Side-chain requirements of a nanobody designed against a TonB family protein

An exposed strand edge poses a twofold chemical problem: a binder must pair with its backbone while accommodating the side chains around it. On this TonB family protein from Oxalobacteraceae, those included both hydrophobic groups and a charged lysine. All structures and binding effects described here came from computation rather than measurement.

Target sequence: MFRHSSARKAALGFALACAMAGCAPLSGAQHDAGGVTQKALLDFNSCAKPMYPESDLRERHQGTVALDFKVGQDGKVTASKVQHSSGFAGLDEAARVALEKCSFKPALKDGQPVEAWTVVQYVWTLG

Starting nanobody: EVQLVESGGGLVQPGGSLRLSCAASGRTFSYRFLGWYRQAPGKGRELVAGIFVKNGATGYADSVKGRFTISRDNAKNTLYLQMNSLRPEDTAVYYCAFESVSLPPGTYIFEDYWGQGTLVTVSS

The predicted pose of the binder on its target:
């Protein structure tokens, strides 16, 4: 009972709202794919190029930031947040602001565009 | 395990020209942006010129427009920077960097790969 009901937890009253209930992007959490038949597809040439913040460059800060982007039905980012910090707020913000400008083909649910979250990572490195 | 190797730097008189090359070897990735950067003594690293791979669009820092030309040879996996009408303020270590985008399941990852740099000195 307990273990198998979990596969249909989206069928449980709560999981359904689910969409809400802490639906996480792909980073380890299984996002509810019920009805989403095609994930949002990034047009990576549409993204702005993040530029190294001067102070982080001077101090040689490096790291990977993971960003959650909410992609609307028109393929544009409508919300963003830092999912996992690089360890440096300046690096996180520079990547977030630049990559918010990315465009996507929107996610589809039964052939219809829907809003969906996706994850994009940016690796700050100086070589 | 991508390696980028710059070459073509050296000593040149003001008004002279140099052509920098950046050869990539090792694993091939999907590159989005190919750029030349420079770092003068005591200054931060700045983008000098870049190419977006998909549409070939180029961009240049204002300080080099009309004097520098970025280009690539896709068959040789090489990026070039033709530098004409060189000035003493162009003295710097020049670096190339290739930005890759990879798509492990469920995410997109952007990462720059850097070369070791080549020194350009413009001096009379």
């Amino acid at each position: 009972m307990f273990r198998h009901s979990s596969a249909r937890k989206a069928a449980l009253g709560f999981a359904l709202a689910c969409a809400m209930a802490g639906c996480a992007p792909l980073s380890g959490a299984q996002h509810d794919a019920g009805g989403v038949t095609q994930k949002a597809l990034l047009d990576f040439n549409s993204c702005a190029k993040p530029m190294y913040p001067e102070s982080d460059l001077r101090e040689r800060h490096q790291g990977t930031v993971a960003l959650d982007f909410k992609v609307g039905q028109d393929g544009k980012v409508t919300a963003s947040k830092v999912q996992h910090s690089s360890g440096f707020a300046g690096l996180d913000e520079a990547a977030r602001v630049a990559l918010e400008k990315c465009s996507f083909k929107p996610a589809l649910k039964d052939g219809q565009p829907v809003e969906a979250w996706t994850v994009v990572q940016y690796v700050w490195t100086l070589g | 395990e991508v390696q980028l190797v710059e070459s073509g730097g050296g000593l040149v008189q003001p008004g002279g020209s140099l052509r920098l090359s950046c050869a990539a070897s090792g694993r091939t990735f999907s590159y989005r942006f190919l750029g030349w950067y420079r770092q003068a003594p005591g200054k931060g690293r700045e983008l000098v010129a870049g190419i977006f791979v998909k549409n070939g669009a180029t961009g240049y820092a204002d300080s080099v427009k009309g004097r520098f030309t970025i280009s690539r040879d896709n068959a040789k996996n090489t990026l070039y920077l033709q530098m004409n009408s060189l000035r003493p303020e162009d003295t710097a270590v020049y670096y190339c960097a290739f930005e890759s985008v990879s798509l492990p399941p469920g995410t997109y990852i952007f990462e720059d790969y850097w070369g070791q740099g080549t020194l350009v000195t413009v001096s009379s």

Numbering was sequential along each chain and followed no antibody convention. In the starting model, the binder's third variable loop, CDR3, paired with the backbone of target V119, Q121 and V123. CDR1 lay against target F44, C47 and K49, CDR2 reached target N45, and the framework met target M51, L57 and T125 to G127.

The first mutation, E111R, replaced a CDR3 glutamate resting against target V123. Our model suggested that it enhanced recognition of the target, and the variant became the working design. Arginine kept the V123 contact, while binder L103 and T107 gained contacts with target F44 and Q121, respectively. The benefit may have come from these adjustments or from the charge reversal.

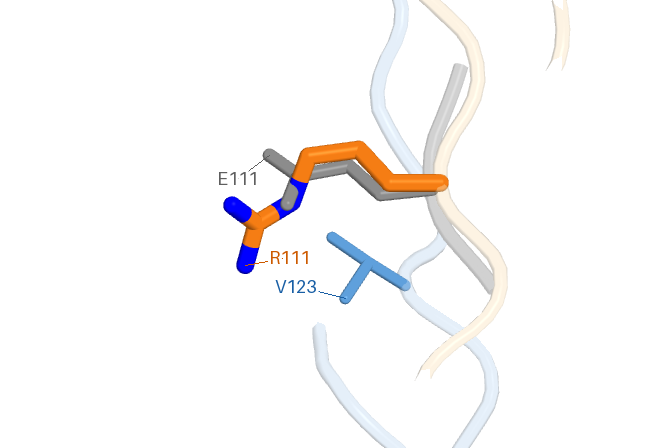
E111R beside target V123, with the old side chain gray, the new one orange and target residues blue. Only one of the repeated predictions is pictured each time, with dashes for its possible hydrogen bonds; the description keeps to bonds found in a majority of the models.

The next variant combined R32K, E99F and F110V. Binder R32 had hydrogen-bonded to the target backbone, E99 had formed a salt bridge with target K49, and F110 had nestled among target L42, F44, C47, L99, V120 and Y122. Against the target, the variant was predicted to perform far worse than the working design. No reliable binding geometry emerged. Losing the charge pair and underfilling the hydrophobic pocket were both plausible causes.

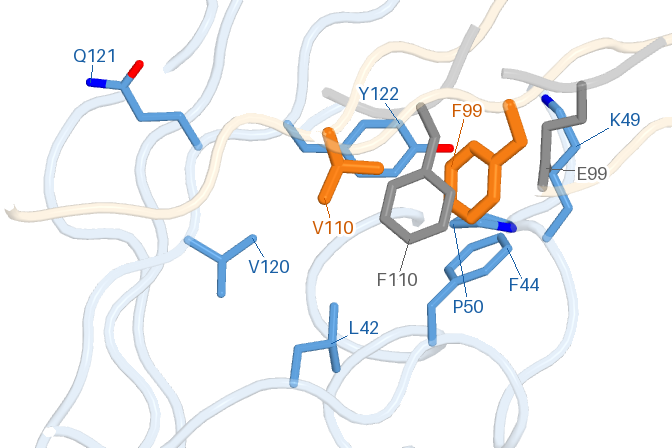
F110V and E99F among target residues including L42, F44, K49 and Y122.

F33D, K54E and T107H altered binder residues that had touched, in turn, target K49, N45 and the strand at V119 and Q121. The variant was expected to lose much of its affinity and could not be placed with confidence. An aspartate near K49 might seem attractive, but it removed a ring that probably supported the lysine's hydrocarbon stem. The three effects could not be separated.

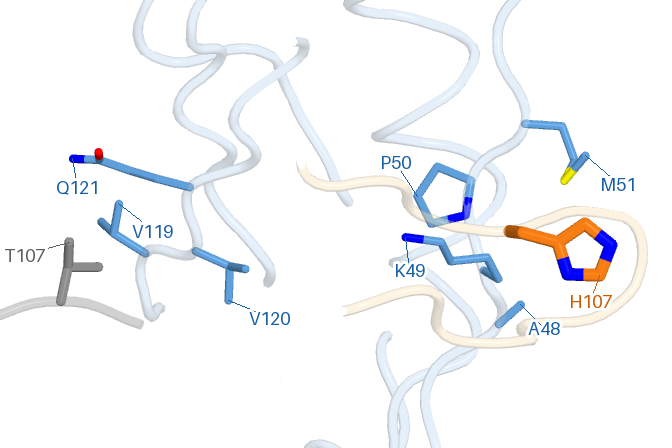
T107H overlaid on the earlier pose, with target A48 to M51 and V119 to Q121.

In CDR3, L103F changed a leucine touching target F44, and F110N changed the ring in the hydrophobic pocket. Far weaker binding was computed for the pair, with no dependable complex. Small, polar asparagine was probably a poor match for the pocket, although the added bulk at binder position 103 may also have mattered.

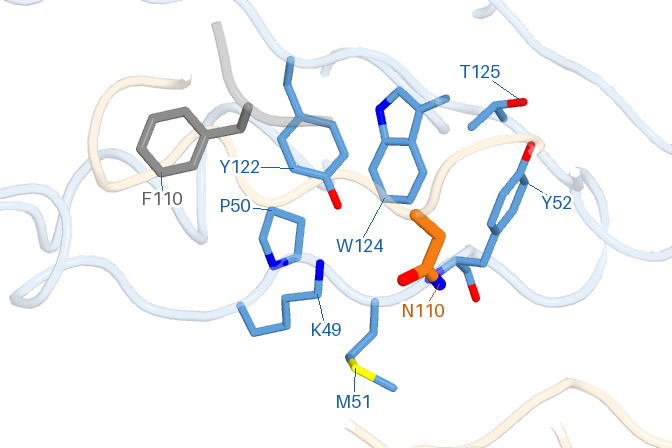
F110N overlaid on the earlier pose, with target residues including K49, Y122 and W124.

F110Y added a hydroxyl to the same ring, while R111P replaced the binder's neighbor of target V123. Predicted affinity fell steeply relative to the working design, and the new contacts were uncertain. Burying a hydroxyl can be costly, and proline may have distorted the adjacent backbone pairing with target Q121 and V123.

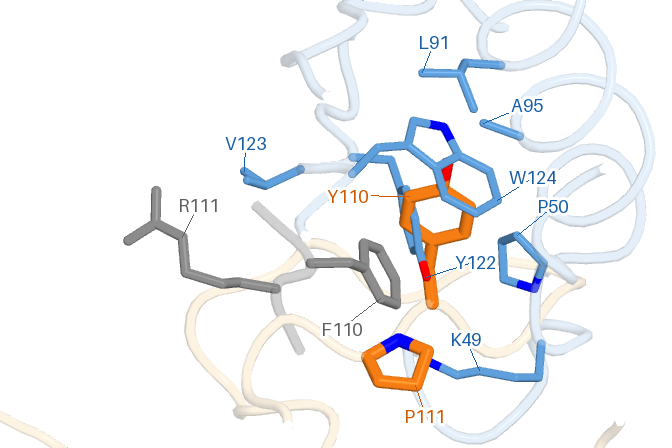
F110Y and R111P overlaid on the earlier pose, with target residues including K49, Y122 and V123.

R32N and F33A shortened two CDR1 side chains, one hydrogen-bonded to the backbone of target F44 and C47, the other lying against target K49. This binder was modelled as a far weaker hit than the working design. Its orientation was unresolved, perhaps because neither replacement could reach the former partners.

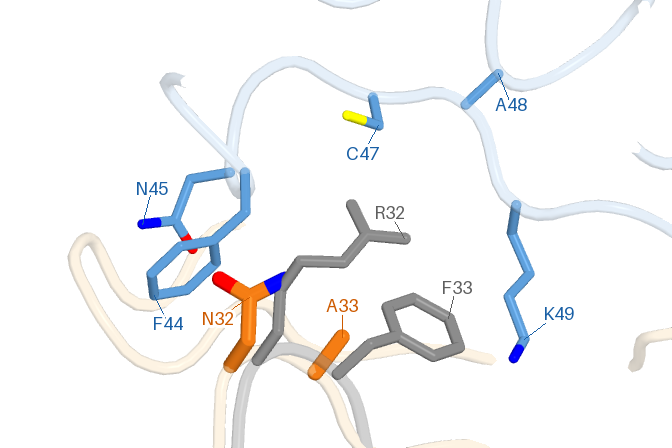
R32N and F33A overlaid on the earlier pose, with target F44, N45 and C47 to K49.

E99G changed the binder's salt-bridge partner for target K49. It came with Y108R, at a tyrosine that had contacted target L42 and V120 and hydrogen-bonded to the L42 backbone. Our model suggested that the pair severely hindered recognition. No trustworthy pose remained, plausibly because glycine offered no charge and arginine was a poor substitute for a ring on nonpolar surface.

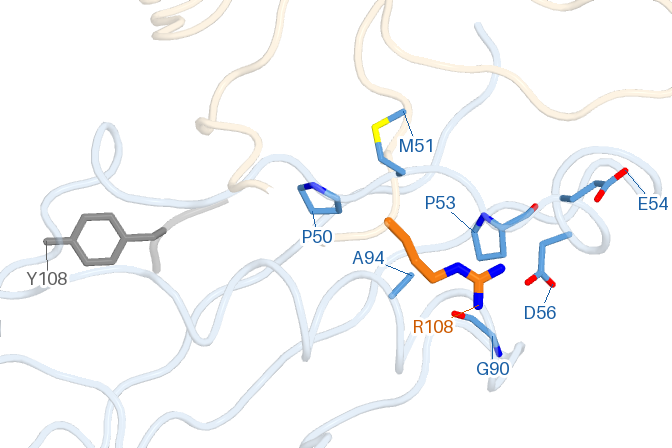
Y108R overlaid on the earlier pose, with target residues including P50, M51, E54 and D56.

Another variant joined S30N, at a CDR1 position without a persistent contact, to F33A, at the ring beside target K49. It was predicted to perform far worse than the working design, and its placement was unclear. Removing the ring seemed the likelier cause, since only that residue had consistently touched the target.

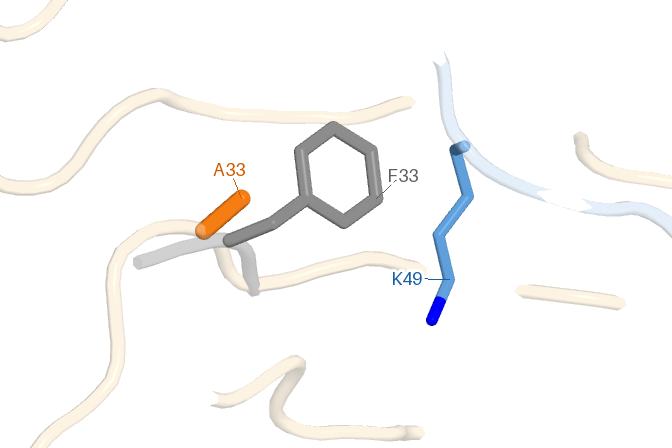
F33A overlaid on the earlier pose, beside target K49.

S30N then appeared with L34G and D112M. Of the old binder residues, only D112 had a steady partner, forming a salt bridge with target K49. The variant was expected to gain affinity, and all three mutations were carried forward. M112 lay against K49, and binder E99 gained a hydrogen bond to target Y122. With E99 already supplying a countercharge, the lysine may not have needed a second acid. The tolerance of S30N here also pointed toward F33A as the cause of the preceding loss.

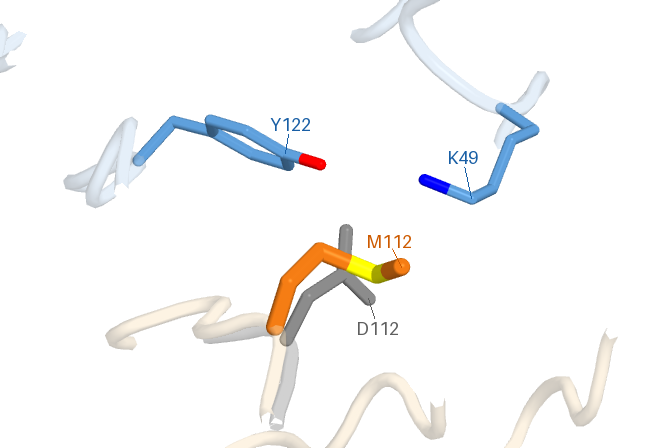
D112M with target K49 and Y122.

N55S in CDR2 and S102T in CDR3 changed residues that had made no lasting contact. Tighter binding was computed, and both entered the working design. Neither new residue engaged the target, although binder T107 regained a hydrogen bond to the backbone of target V119. The effect was presumably indirect.

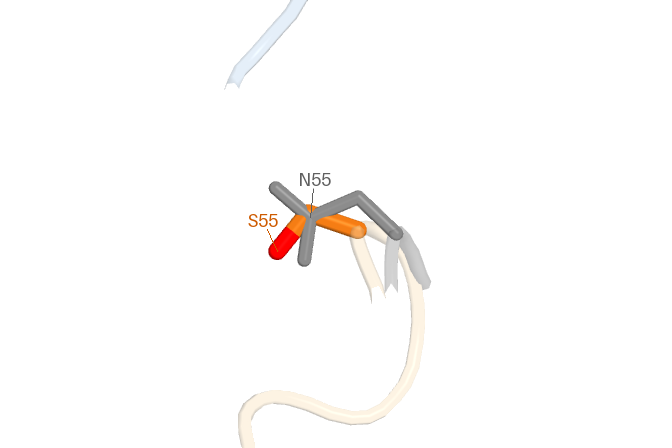
N55S, with no target residue near enough to be drawn.

T58I, at a CDR2 position with no regular partner, was combined with F110G at the pocket-filling phenylalanine. Predicted affinity fell sharply, and no credible complex was obtained. Glycine would leave the pocket empty and could loosen the paired strand, though a contribution from T58I was not excluded.

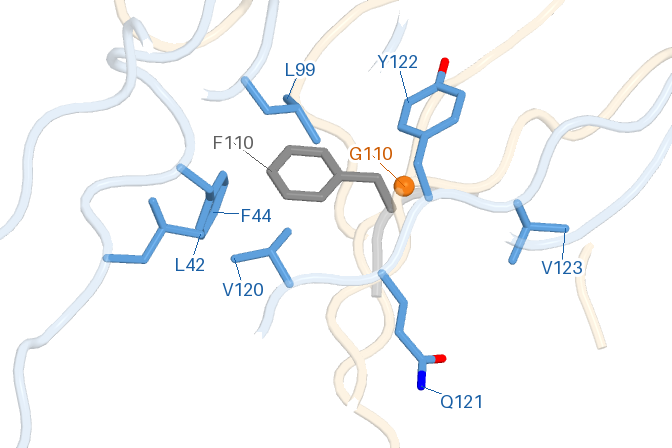
F110G overlaid on the earlier pose, with target L42, F44, L99 and V120 to V123.

F52W, I109W and F110N replaced binder residues that had met target K49, Q121 and the pocket, respectively. The result was a far weaker predicted hit than the working design, with no well-defined interface. A polar residue in the pocket was again a likely liability, and the two tryptophans may have added crowding.

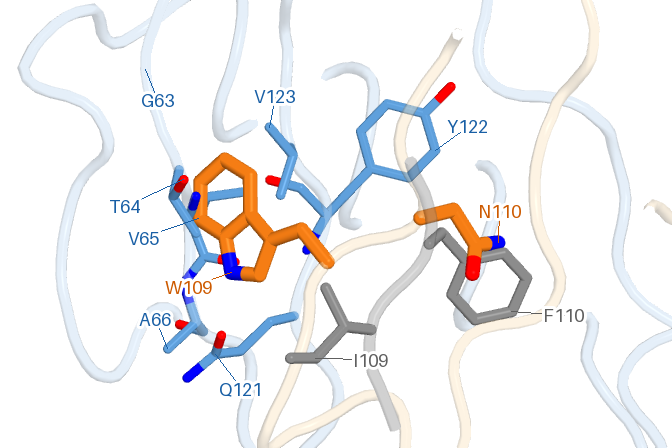
F110N and I109W overlaid on the earlier pose, with target G63 to A66 and Q121 to V123.

F33L and V101P changed binder side chains lying against target K49 and F44, respectively. Our model suggested that they greatly hindered recognition, leaving the contacts undetermined. Leucine preserved hydrophobicity but lacked the aromatic face that can suit a lysine, while proline may have redirected CDR3.

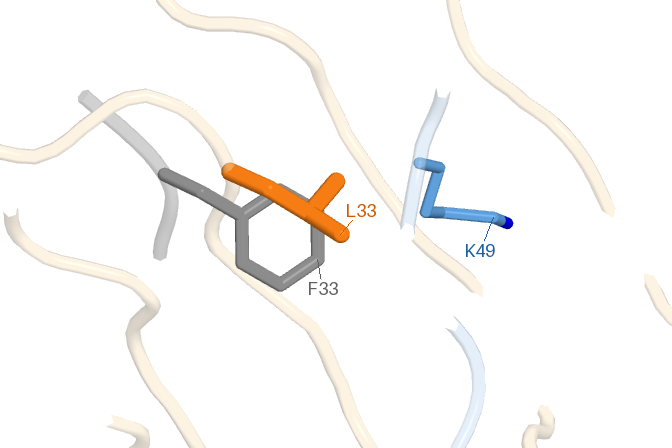
F33L beside target K49.

T102S and R111E restored two starting residues, where binder T102 had lacked a steady contact and R111 had touched target V123. The variant was predicted to perform worse than the working design. Glutamate still met V123, but binder N30 lost a contact with target F44, and binder T107 lost its hydrogen bond to target V119. Together with the first variant, this supported a preference for arginine over glutamate that the V123 contact alone did not explain.

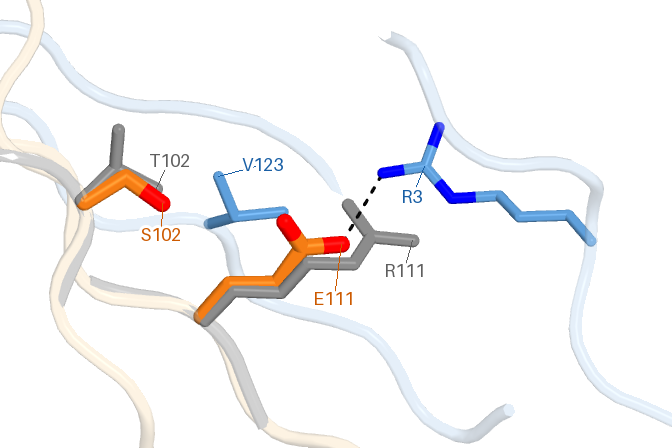
R111E and T102S with target R3 and V123, the old binder overlaid on the new pose.

R32N was next made alone. The binder arginine had rested on target F44 and C47 and hydrogen-bonded to the backbone of C47 and A48. The variant was expected to lose affinity. Asparagine kept only the F44 contact, and the binder shifted, trading several contacts elsewhere. Although asparagine can donate hydrogen bonds, it was probably too short to make these.

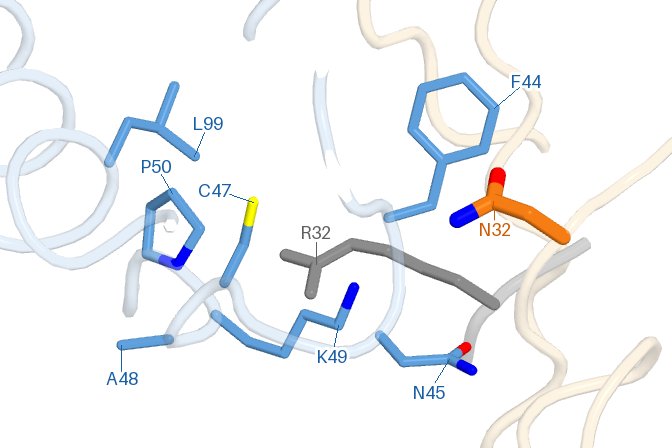
R32N among target residues including F44, C47 and A48.

Y31V in CDR1 and S100K in CDR3 replaced residues with no sustained target contact. Predicted affinity rose, and both mutations were kept. Neither new side chain found a partner, and contacts from binder M112 to target K49 and from binder W114 to target T125 were reduced or lost. The contacts therefore did not explain the gain.

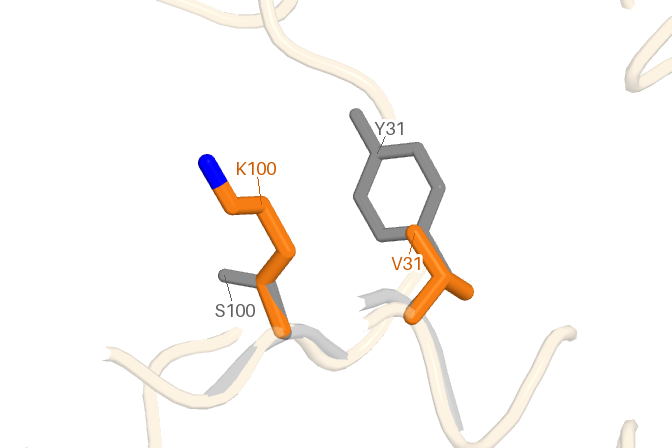
Y31V and S100K, with no target residue near enough to be drawn.

R32L put a hydrophobic side chain in place of the binder arginine that touched target F44 and bonded to the backbone of C47 and A48. This binder was modelled as a weaker hit than the working design. Leucine retained only the F44 contact, while binder E99 and F110 lost packing against target K49 and F44, respectively. As with asparagine, touching F44 apparently could not replace arginine's reach and hydrogen bonds.

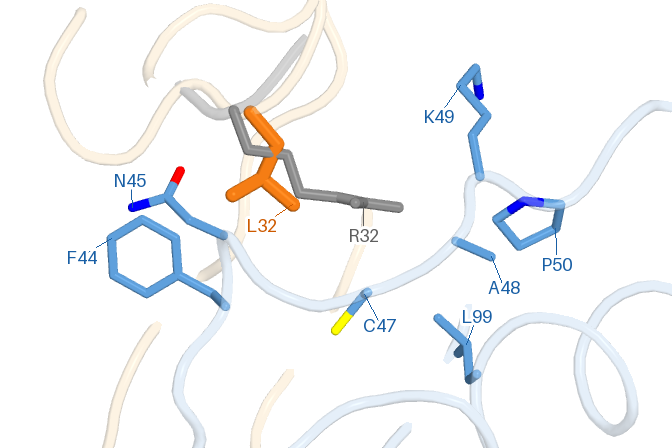
R32L among target residues including F44, C47 and A48.

The best design overall carried S30N, Y31V, L34G, N55S, S100K, S102T, E111R and D112M. It was predicted to bind far better than the starting nanobody, and its interface was modelled with confidence.

Final sequence: EVQLVESGGGLVQPGGSLRLSCAASGRTFNVRFGGWYRQAPGKGRELVAGIFVKSGATGYADSVKGRFTISRDNAKNTLYLQMNSLRPEDTAVYYCAFEKVTLPPGTYIFRMYWGQGTLVTVSS

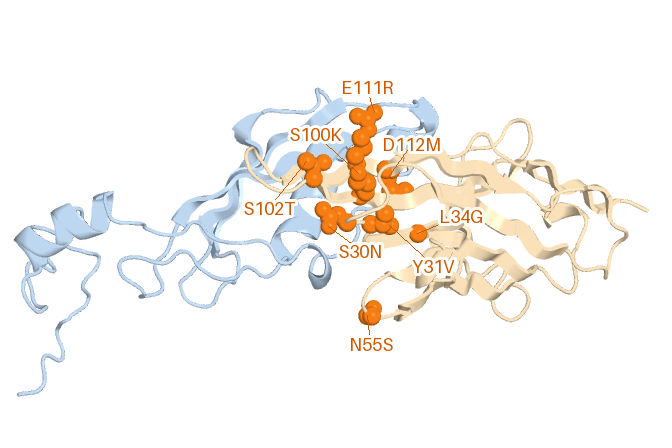
The final complex, with the target pale blue, the binder pale orange and side chains that differ from the start as orange spheres.

Taken together, the predictions favored a CDR3 paired through binder Y108 and F110 with the backbone of target Q121 and V123, and a phenylalanine at position 110 in the pocket lined by target L42, F44, C47, L99, V120 and Y122. Binder position 32 was best served by arginine, a long donor able to reach the backbone of target C47 and A48. Around target K49, the favored binder supplied one acid, E99, and the aromatic rings of F33 and F52, while the second acid at 112 was dispensable. Arginine was preferred to glutamate at binder position 111. Only positions 32 and 111 were tested singly, so the other preferences were inferred from combinations.

The predictions argued against shortening binder R32, making F110 smaller or more polar, removing the ring of F33, replacing E99 and Y108 together, or putting proline at 101 or 111. They favored keeping that core intact and varying the loop positions around it, most of which had little direct contact with the target.